An arginine stands at the end of a helix on ribosomal RNA large subunit methyltransferase H from Burkholderia ambifaria, with an aspartate and several more arginines nearby. This patch is the target of a 123-residue nanobody. Every structure and binding effect described here comes from computation, and none from experiment.

Target sequence: MKLFILAVGHKMPGWIASGFDEYTKRMPPELRIELREIKPELRSGGRSAESVMAAERQKIEAALPKGARIVALDERGRDWTTMQLAQALPAWQQDGRDVAFVIGGADGLDPELKARADVLLRISSMTLPHGMVRVLLAEQLYRAWSITQNHPYHRA

Starting nanobody: QVQLVESGGGLVQAGGSLRLSCAASGFLSDIKATGWYRQAPGKEREFVAAIRWEYGITYYADSVKGRFTISRDNAKNTVYLQMNSLKPEDTAVYYCAVYLRGRATSAGYKTYWGQGTQVTVSS

Predicted complex (target, then binder):
């Protein structure tokens, strides 16, 4: 099973890239994380948020691994604890499908994509900058794995 | 396997209302969400609304927000689309769609479609 993070946004500040890499580099080979950045759509010509999200959805769908379990990050999603994420990882590994976490742009994810996602996940009830979301997700994936291994990290 | 039967289409004057139904049968425990799409002549099929199995979360296209309401009746395995304040631009064939658990394609589309029901809104 491979883990994918499809995130709308590119040219992130150095601290975002460093923070993300800090946790993804710690992942075991069987849970390697691949980042696929999706170029944000331009708001030129007064385009609606719906138009921008739909265009971003098309790019996301083109970048999705075939047959992947889609975990869309959404404020209306499941409010999972770290323990619940740690419980999901072994179940997903047994299923054998790749897992793609999808993070929307400034306007959020297209409603059609969210409707089709296998899981809707809420990372935090607090509002976060988009670049921070990928860092938190990488940290939580590593922490969840460390729980499954009884690794000392999860207590830090 | 899932079977879908749409009903409730017809001719209505602008400002009027229609209620579409989509009755689902077959292996329903695999259903993740149900949705409505529409296709006007010469246009691409477009998303209208969806309701997820988990938590009953609903989604709407901006063009129908506040006018259309999607709901479901789990006892009858039926999904409804209440369409109020209808406009001539709502004229289309409306399709029910079902998303199955664990199904994603490179195109990100549905596994099962209904045959469609015509909605015509006259000015």
């Amino acid at each position: 099973m491979k883990l994918f993070i499809l995130a709308v946004g590119h040219k992130m500040p150095g601290w975002i890239a460093s923070g993300f890499d800090e946790y993804t580099k710690r992942m075991p080979p069987e849970l390697r994380i691949e980042l696929r950045e999706i170029k944000p759509e331009l708001r030129s010509g007064g385009r609606s948020a719906e138009s921008v999200m739909a265009a971003e959805r098309q790019k996301i769908e083109a970048a999705l691994p075939k047959g992947a379990r889609i975990v869309a990050l959404d404020e209306r999603g499941r409010d999972w604890t770290t323990m619940q994420l740690a419980q999901a990882l072994p179940a997903w590994q047994q299923d054998g499908r790749d897992v793609a976490f999808v993070i929307g742009g400034a306007d959020g994810l297209d409603p059609e994509l969210k409707a089709r996602a296998d899981v809707l996940l809420r990372i935090s009830s607090m509002t976060l900058p988009h670049g921070m979301v990928r860092v938190l997700l990488a940290e939580q994936l590593y922490r969840a794995w460390s729980i499954t291994q009884n690794h000392p990290y999860h207590r830090a | 396997q899932v079977q879908l039967v749409e009903s409730g289409g017809g001719l209505v004057q602008a400002g009027g209302s229609l209620r579409l139904s989509c009755a689902a049968s077959g292996f329903l425990s695999d259903i993740k969400a149900t949705g409505w799409y529409r296709q006007a002549p010469g246009k691409e099929r477009e998303f209208v609304a969806a309701i997820r199995w988990e938590y009953g979360i609903t989604y709407y296209a901006d063009s129908v927000k506040g006018r259309f309401t999607i709901s479901r009746d789990n006892a009858k395995n039926t999904v409804y689309l209440q369409m109020n304040s209808l406009k001539p631009e709502d004229t289309a064939v409306y399709y029910c769609a079902v998303y199955l658990r664990g199904r994603a394609t490179s195109a990100g589309y549905k596994t099962y479609w209904g045959q469609g029901t015509q909605v015509t809104v006259s000015s």

Numbering runs sequentially along each chain, without an antibody numbering scheme, and all substitutions are in the binder. Initially, its framework residues Tyr37 and Phe47 meet the target's Glu112. In CDR2, Arg52 hydrogen-bonds to the target backbone at Lys114, Ala115 and Ala117, Glu54 forms a salt bridge with target Arg78, and Tyr59 lies across the helix. In CDR3, Tyr99 rests against the helix-ending arginine, Arg116.

The first variant, Ala104→Tyr, is predicted to bind about as well as the start, which remains the running best. This CDR3 alanine only grazes the target's Gly67, and the tyrosine finds no lasting partner.

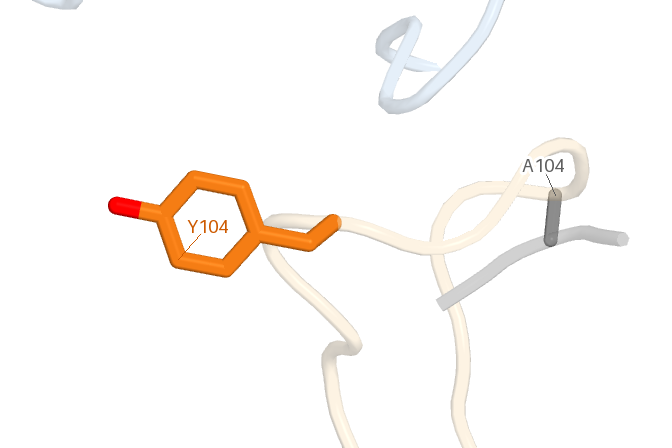
Ala104→Tyr, with the old side chain gray and the new one orange; target residues, blue in close-ups, are too distant to appear. Throughout, dashed lines are the polar contacts of just the one model drawn; only those that persist from model to model count as bonds in the text.

Asp30→Asn/Lys32→Ile, in CDR1, is a better predicted binder and becomes the running best. Position 30 stays clear of the target either way. Lys32 only skims target Ala117 and Asp118, whereas isoleucine settles against Arg116 and Asp118. Replacing a positive charge beside an arginine with a nonpolar side chain plausibly helps, though neither substitution is tested alone.

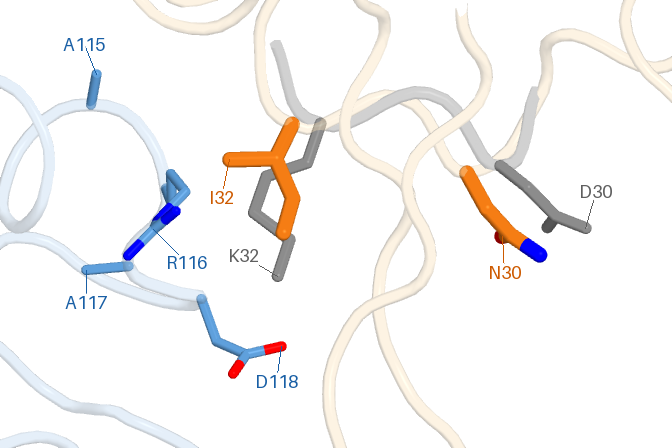
Asp30→Asn/Lys32→Ile near target residues Ala115 to Asp118.

Ile32→Phe/Arg103→Glu is predicted to bind far worse and is discarded. The phenylalanine keeps contact with target Arg116 but trades Asp118 for Ala117. In CDR3, Glu103 loses the arginine's faint contact with target Arg97, and the backbone of Gly102 stops hydrogen-bonding to that residue. Either substitution could be responsible.

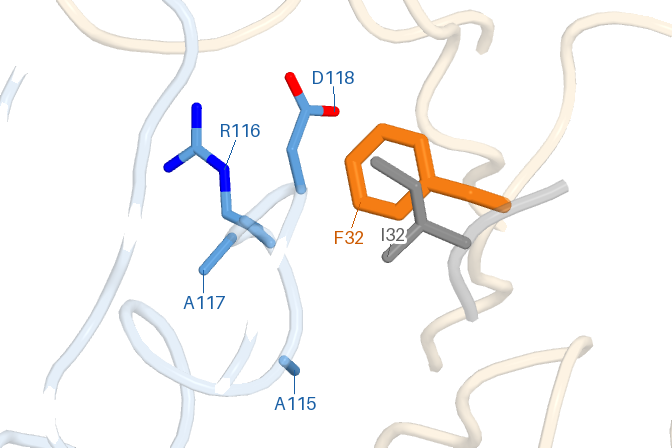
Ile32→Phe beside target Arg116, Ala117 and Asp118.

Ala50→Gly/Tyr99→Phe is a poorer predicted binder, so the running best stands. Glycine gives up a light touch on target Ala115, while the binder's Phe47 gains contact with Pro111 and Ala115. Phe99 lies against Arg116 just as tyrosine does. These contacts do not explain the decline.

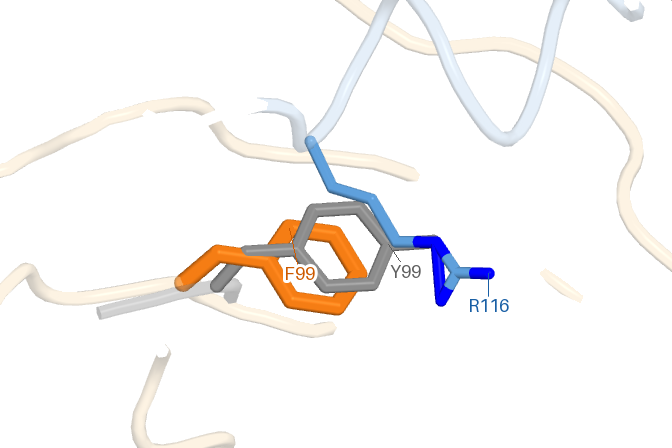
Tyr99→Phe next to target Arg116.

With Arg52→Leu/Arg103→Trp, predicted binding diminishes sharply, and the variant is dropped. It cannot be placed reliably on the target, so its contacts are unknown. Leucine's side chain cannot donate the hydrogen bonds that Arg52 makes to the target backbone, which makes it a likely cause, although the tryptophan may contribute.

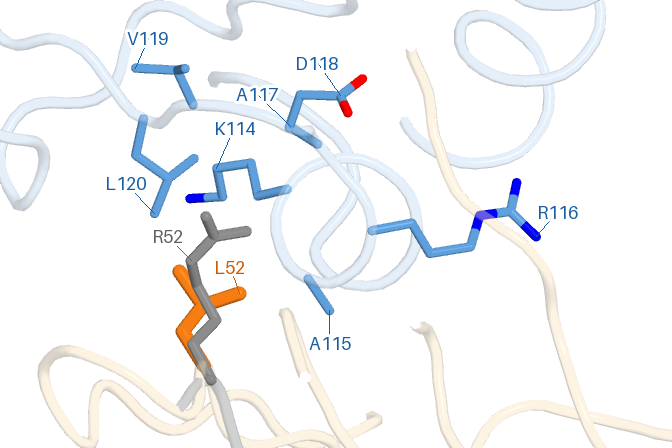
Arg52→Leu laid onto the earlier design's pose, beside target residues Lys114 to Leu120.

Gly102→Ser/Tyr109→Asn is predicted to boost binding and takes over as the running best. Tyr109 leans on target Ile70 and Arg116 and hydrogen-bonds to the latter; asparagine instead hydrogen-bonds to Arg97 and Asp118. An amide can both accept and donate, which suits such oppositely charged partners. Ser102 loses glycine's backbone bond to Arg97, so the asparagine looks the likelier source of the gain, though it is not isolated.

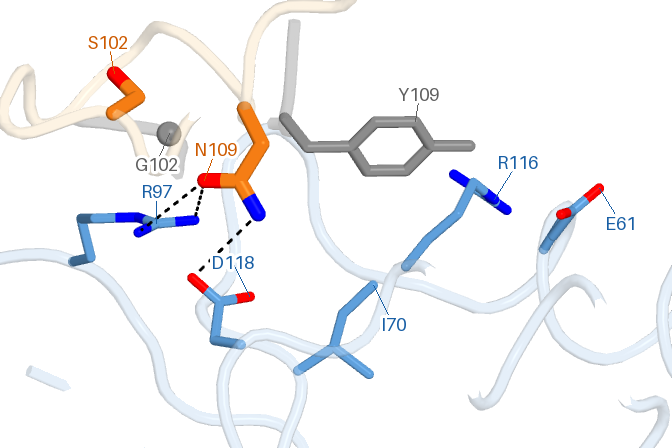
Gly102→Ser/Tyr109→Asn among target Ile70, Arg97, Arg116 and Asp118.

Tyr55→Glu gives a better predicted binder and is carried forward. In the running best, this CDR2 tyrosine simply rests against the target's Arg78. Glutamate forms a salt bridge with it, joining the binder's Glu54. Because the substitution comes alone, the gain belongs to it, and charge pairing is the natural explanation.

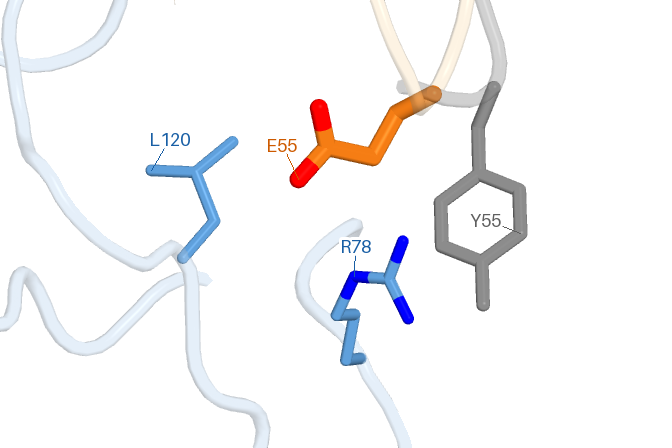
Tyr55→Glu with target Arg78 and Leu120.

Ala104→Tyr, made now on the new running best, leaves predicted binding essentially unchanged and is not kept. Both side chains merely brush target Arg97. As before, the extra bulk seems to have little to engage.

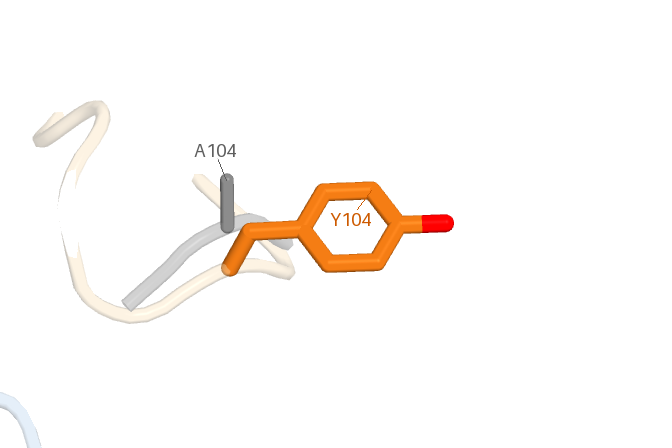
Ala104→Tyr, with no target residue near enough to draw.

Thr105→Pro is predicted to bind about the same, and threonine stays. Proline turns glancing CDR3 contacts into firmer ones with the target's Gly96 and Arg97, and the backbone of binder Thr58 gains a hydrogen bond to target Arg76. Added contacts do not necessarily make a better design.

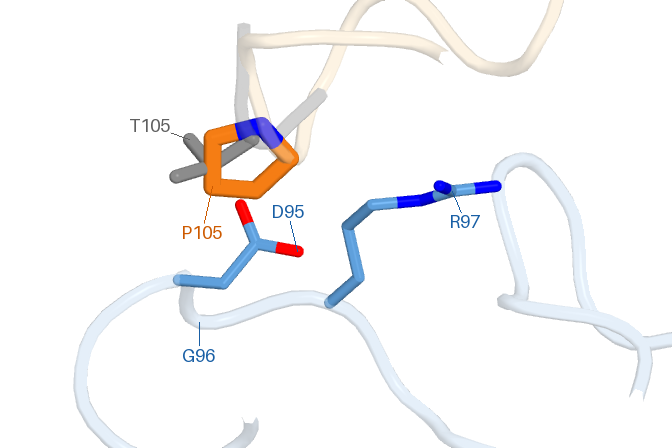
Thr105→Pro by target Asp95, Gly96 and Arg97.

Arg52→Val/Ser102→His is a far poorer predicted binder and is set aside. Valine still touches target Leu120, but the hydrogen bonds to the backbone of Lys114, Ala115 and Ala117 vanish, as does the salt bridge from binder Glu54 to Arg78. His102, like serine, hardly reaches the target. Carbonyls at the end of a helix are good acceptors for an arginine, and both variants lacking Arg52 fare badly, suggesting that it anchors CDR2.

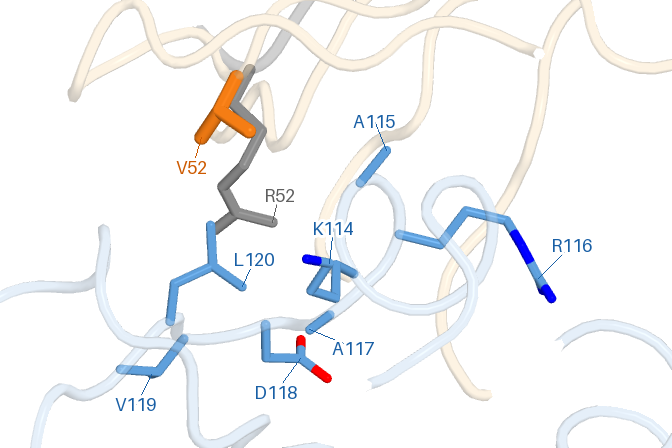
Arg52→Val facing target residues Lys114 to Leu120.

Thr105→Ala makes no appreciable difference to predicted binding, so the running best holds. Alanine sits against target Gly96, where threonine makes only fleeting contact. With proline also tolerated, this position appears to contribute little.

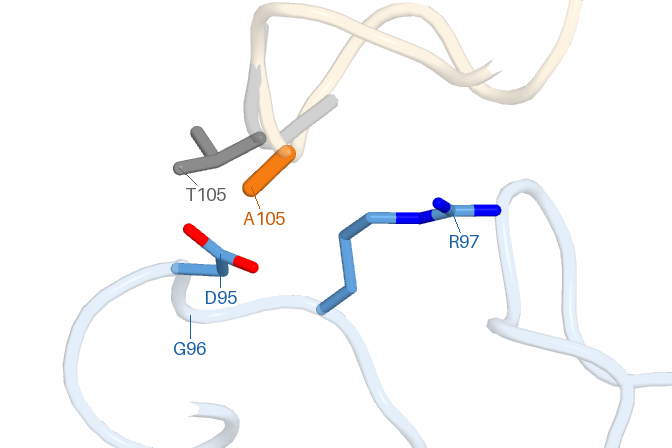
Thr105→Ala near target Asp95, Gly96 and Arg97.

Tyr99→Asp/Gly108→Ala is predicted to bind no better or worse and is not adopted. Aspartate adds a salt bridge to target Arg116, and the binder's Thr111 gains a hydrogen bond to the same arginine. Ala108 remains on the fringe, near target Gly67. The new bonds may only repay the loss of the ring and the cost of stripping water from charged groups.

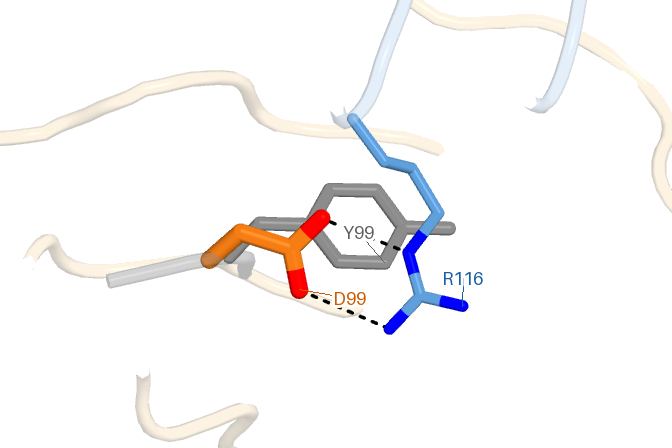
Tyr99→Asp beside target Arg116.

Thr58→Ser/Asn109→His is predicted to diminish binding, and the running best is retained. Position 58 has only marginal contact with target Arg76 either way. Histidine keeps a hydrogen bond to Asp118 and adds contacts with Ile70 and the Arg116 backbone, but loses the bond to Arg97. The binder's Arg101 also exchanges one like-charged target neighbor, Arg69, for another, Arg78. Losing the link to Arg97 may matter, but the pair cannot be separated.

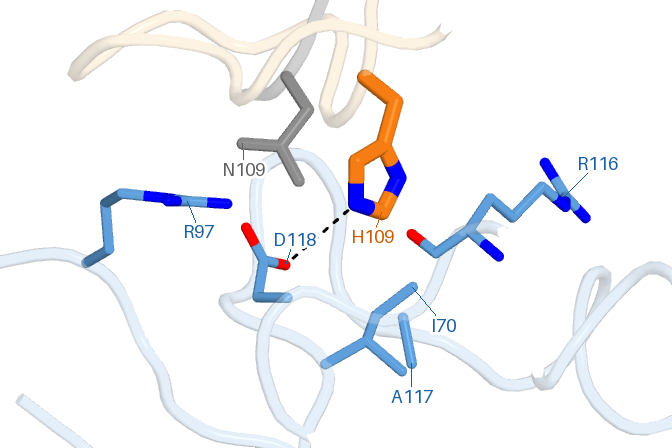
Asn109→His among target Ile70, Arg97, Arg116 and Asp118.

For Tyr99→Trp, predicted binding stays level, and tyrosine is kept. Either ring lies against the target's Arg116. Aromatic faces generally pair well with arginine, but a larger one offers no evident advantage here.

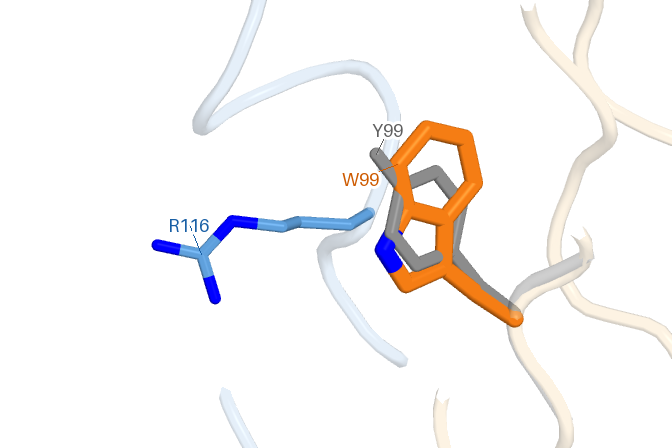
Tyr99→Trp against target Arg116.

Ile32→Phe/Tyr99→Thr is predicted to bind much worse and is rejected. Phe32 touches target Arg116, Ala117 and Asp118, but the short threonine loses hold of Arg116. Hydrogen bonds from binder Arg101 to the Asp118 backbone and from binder Asn109 to Arg97 also disappear. Both variants carrying Phe32 decline steeply and lose a CDR3 bond to Arg97, so the ring may disturb that loop, although each has a second substitution.

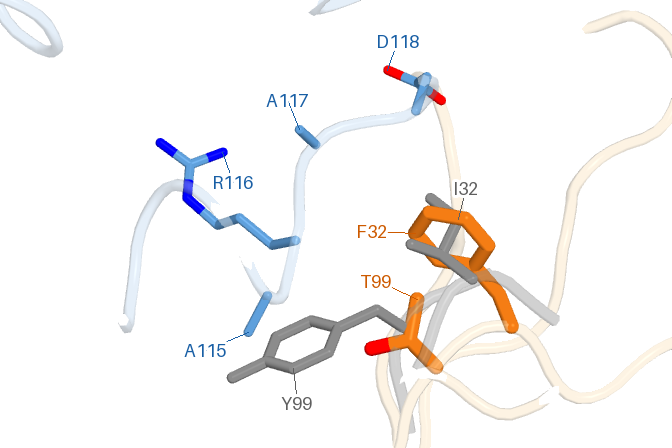
Ile32→Phe/Tyr99→Thr around target residues Ala115 to Asp118.

Glu55→Asp yields a poorer predicted binder, so glutamate stays. Aspartate loses the salt bridge to target Arg78 and only grazes Leu120, and new contacts from the binder's Thr58 and Tyr59 to Arg76 do not compensate. The charge is the same but the side chain is one methylene shorter, so reach appears to be the problem.

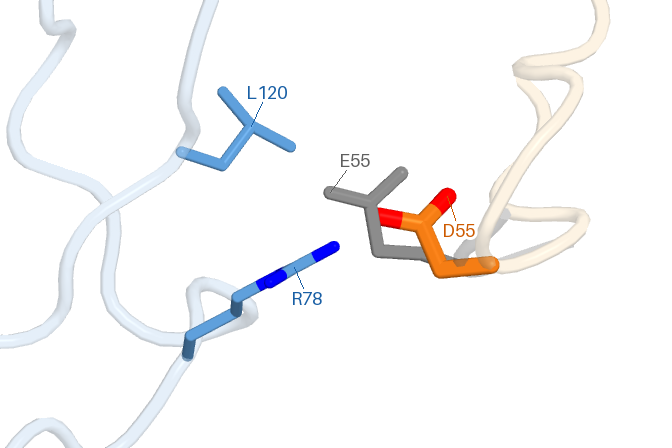
Glu55→Asp with target Arg78 and Leu120.

The best design overall carries Asp30→Asn/Lys32→Ile/Tyr55→Glu/Gly102→Ser/Tyr109→Asn. It is predicted to bind far better than the start, with a confidently modelled interface.

Final nanobody: QVQLVESGGGLVQAGGSLRLSCAASGFLSNIIATGWYRQAPGKEREFVAAIRWEEGITYYADSVKGRFTISRDNAKNTVYLQMNSLKPEDTAVYYCAVYLRSRATSAGNKTYWGQGTQVTVSS

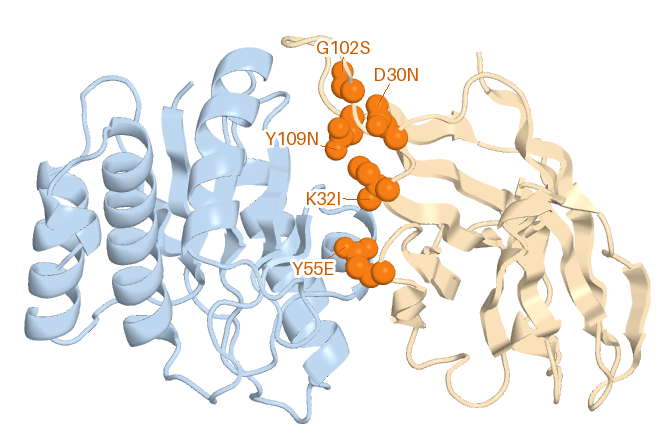
The final complex, with the target pale blue, the binder pale orange and the side chains that differ from the start as orange spheres.

The predictions favor a binder that meets this charged surface with well-placed polar groups. They favor arginine at binder position 52 for the target backbone at Lys114, Ala115 and Ala117, and glutamate at 55, alongside Glu54, to reach target Arg78. They also favor isoleucine at 32 against Arg116 and Asp118, and asparagine at 109 between Arg97 and Asp118, though both arrive in pairs of substitutions. Binder position 99 touches Arg116 with tyrosine, tryptophan or aspartate at similar predicted strength, while 104 and 105 tolerate the changes tried. The binder's Tyr37, Phe47 and Tyr59 cover the target helix and Ile57 meets Arg76, but these are never varied.

The predictions argue against shortening Glu55 and against aliphatic replacements for Arg52. Less certainly, because they occur only alongside other substitutions, they disfavor phenylalanine at 32, threonine or phenylalanine at 99, and histidine at 109.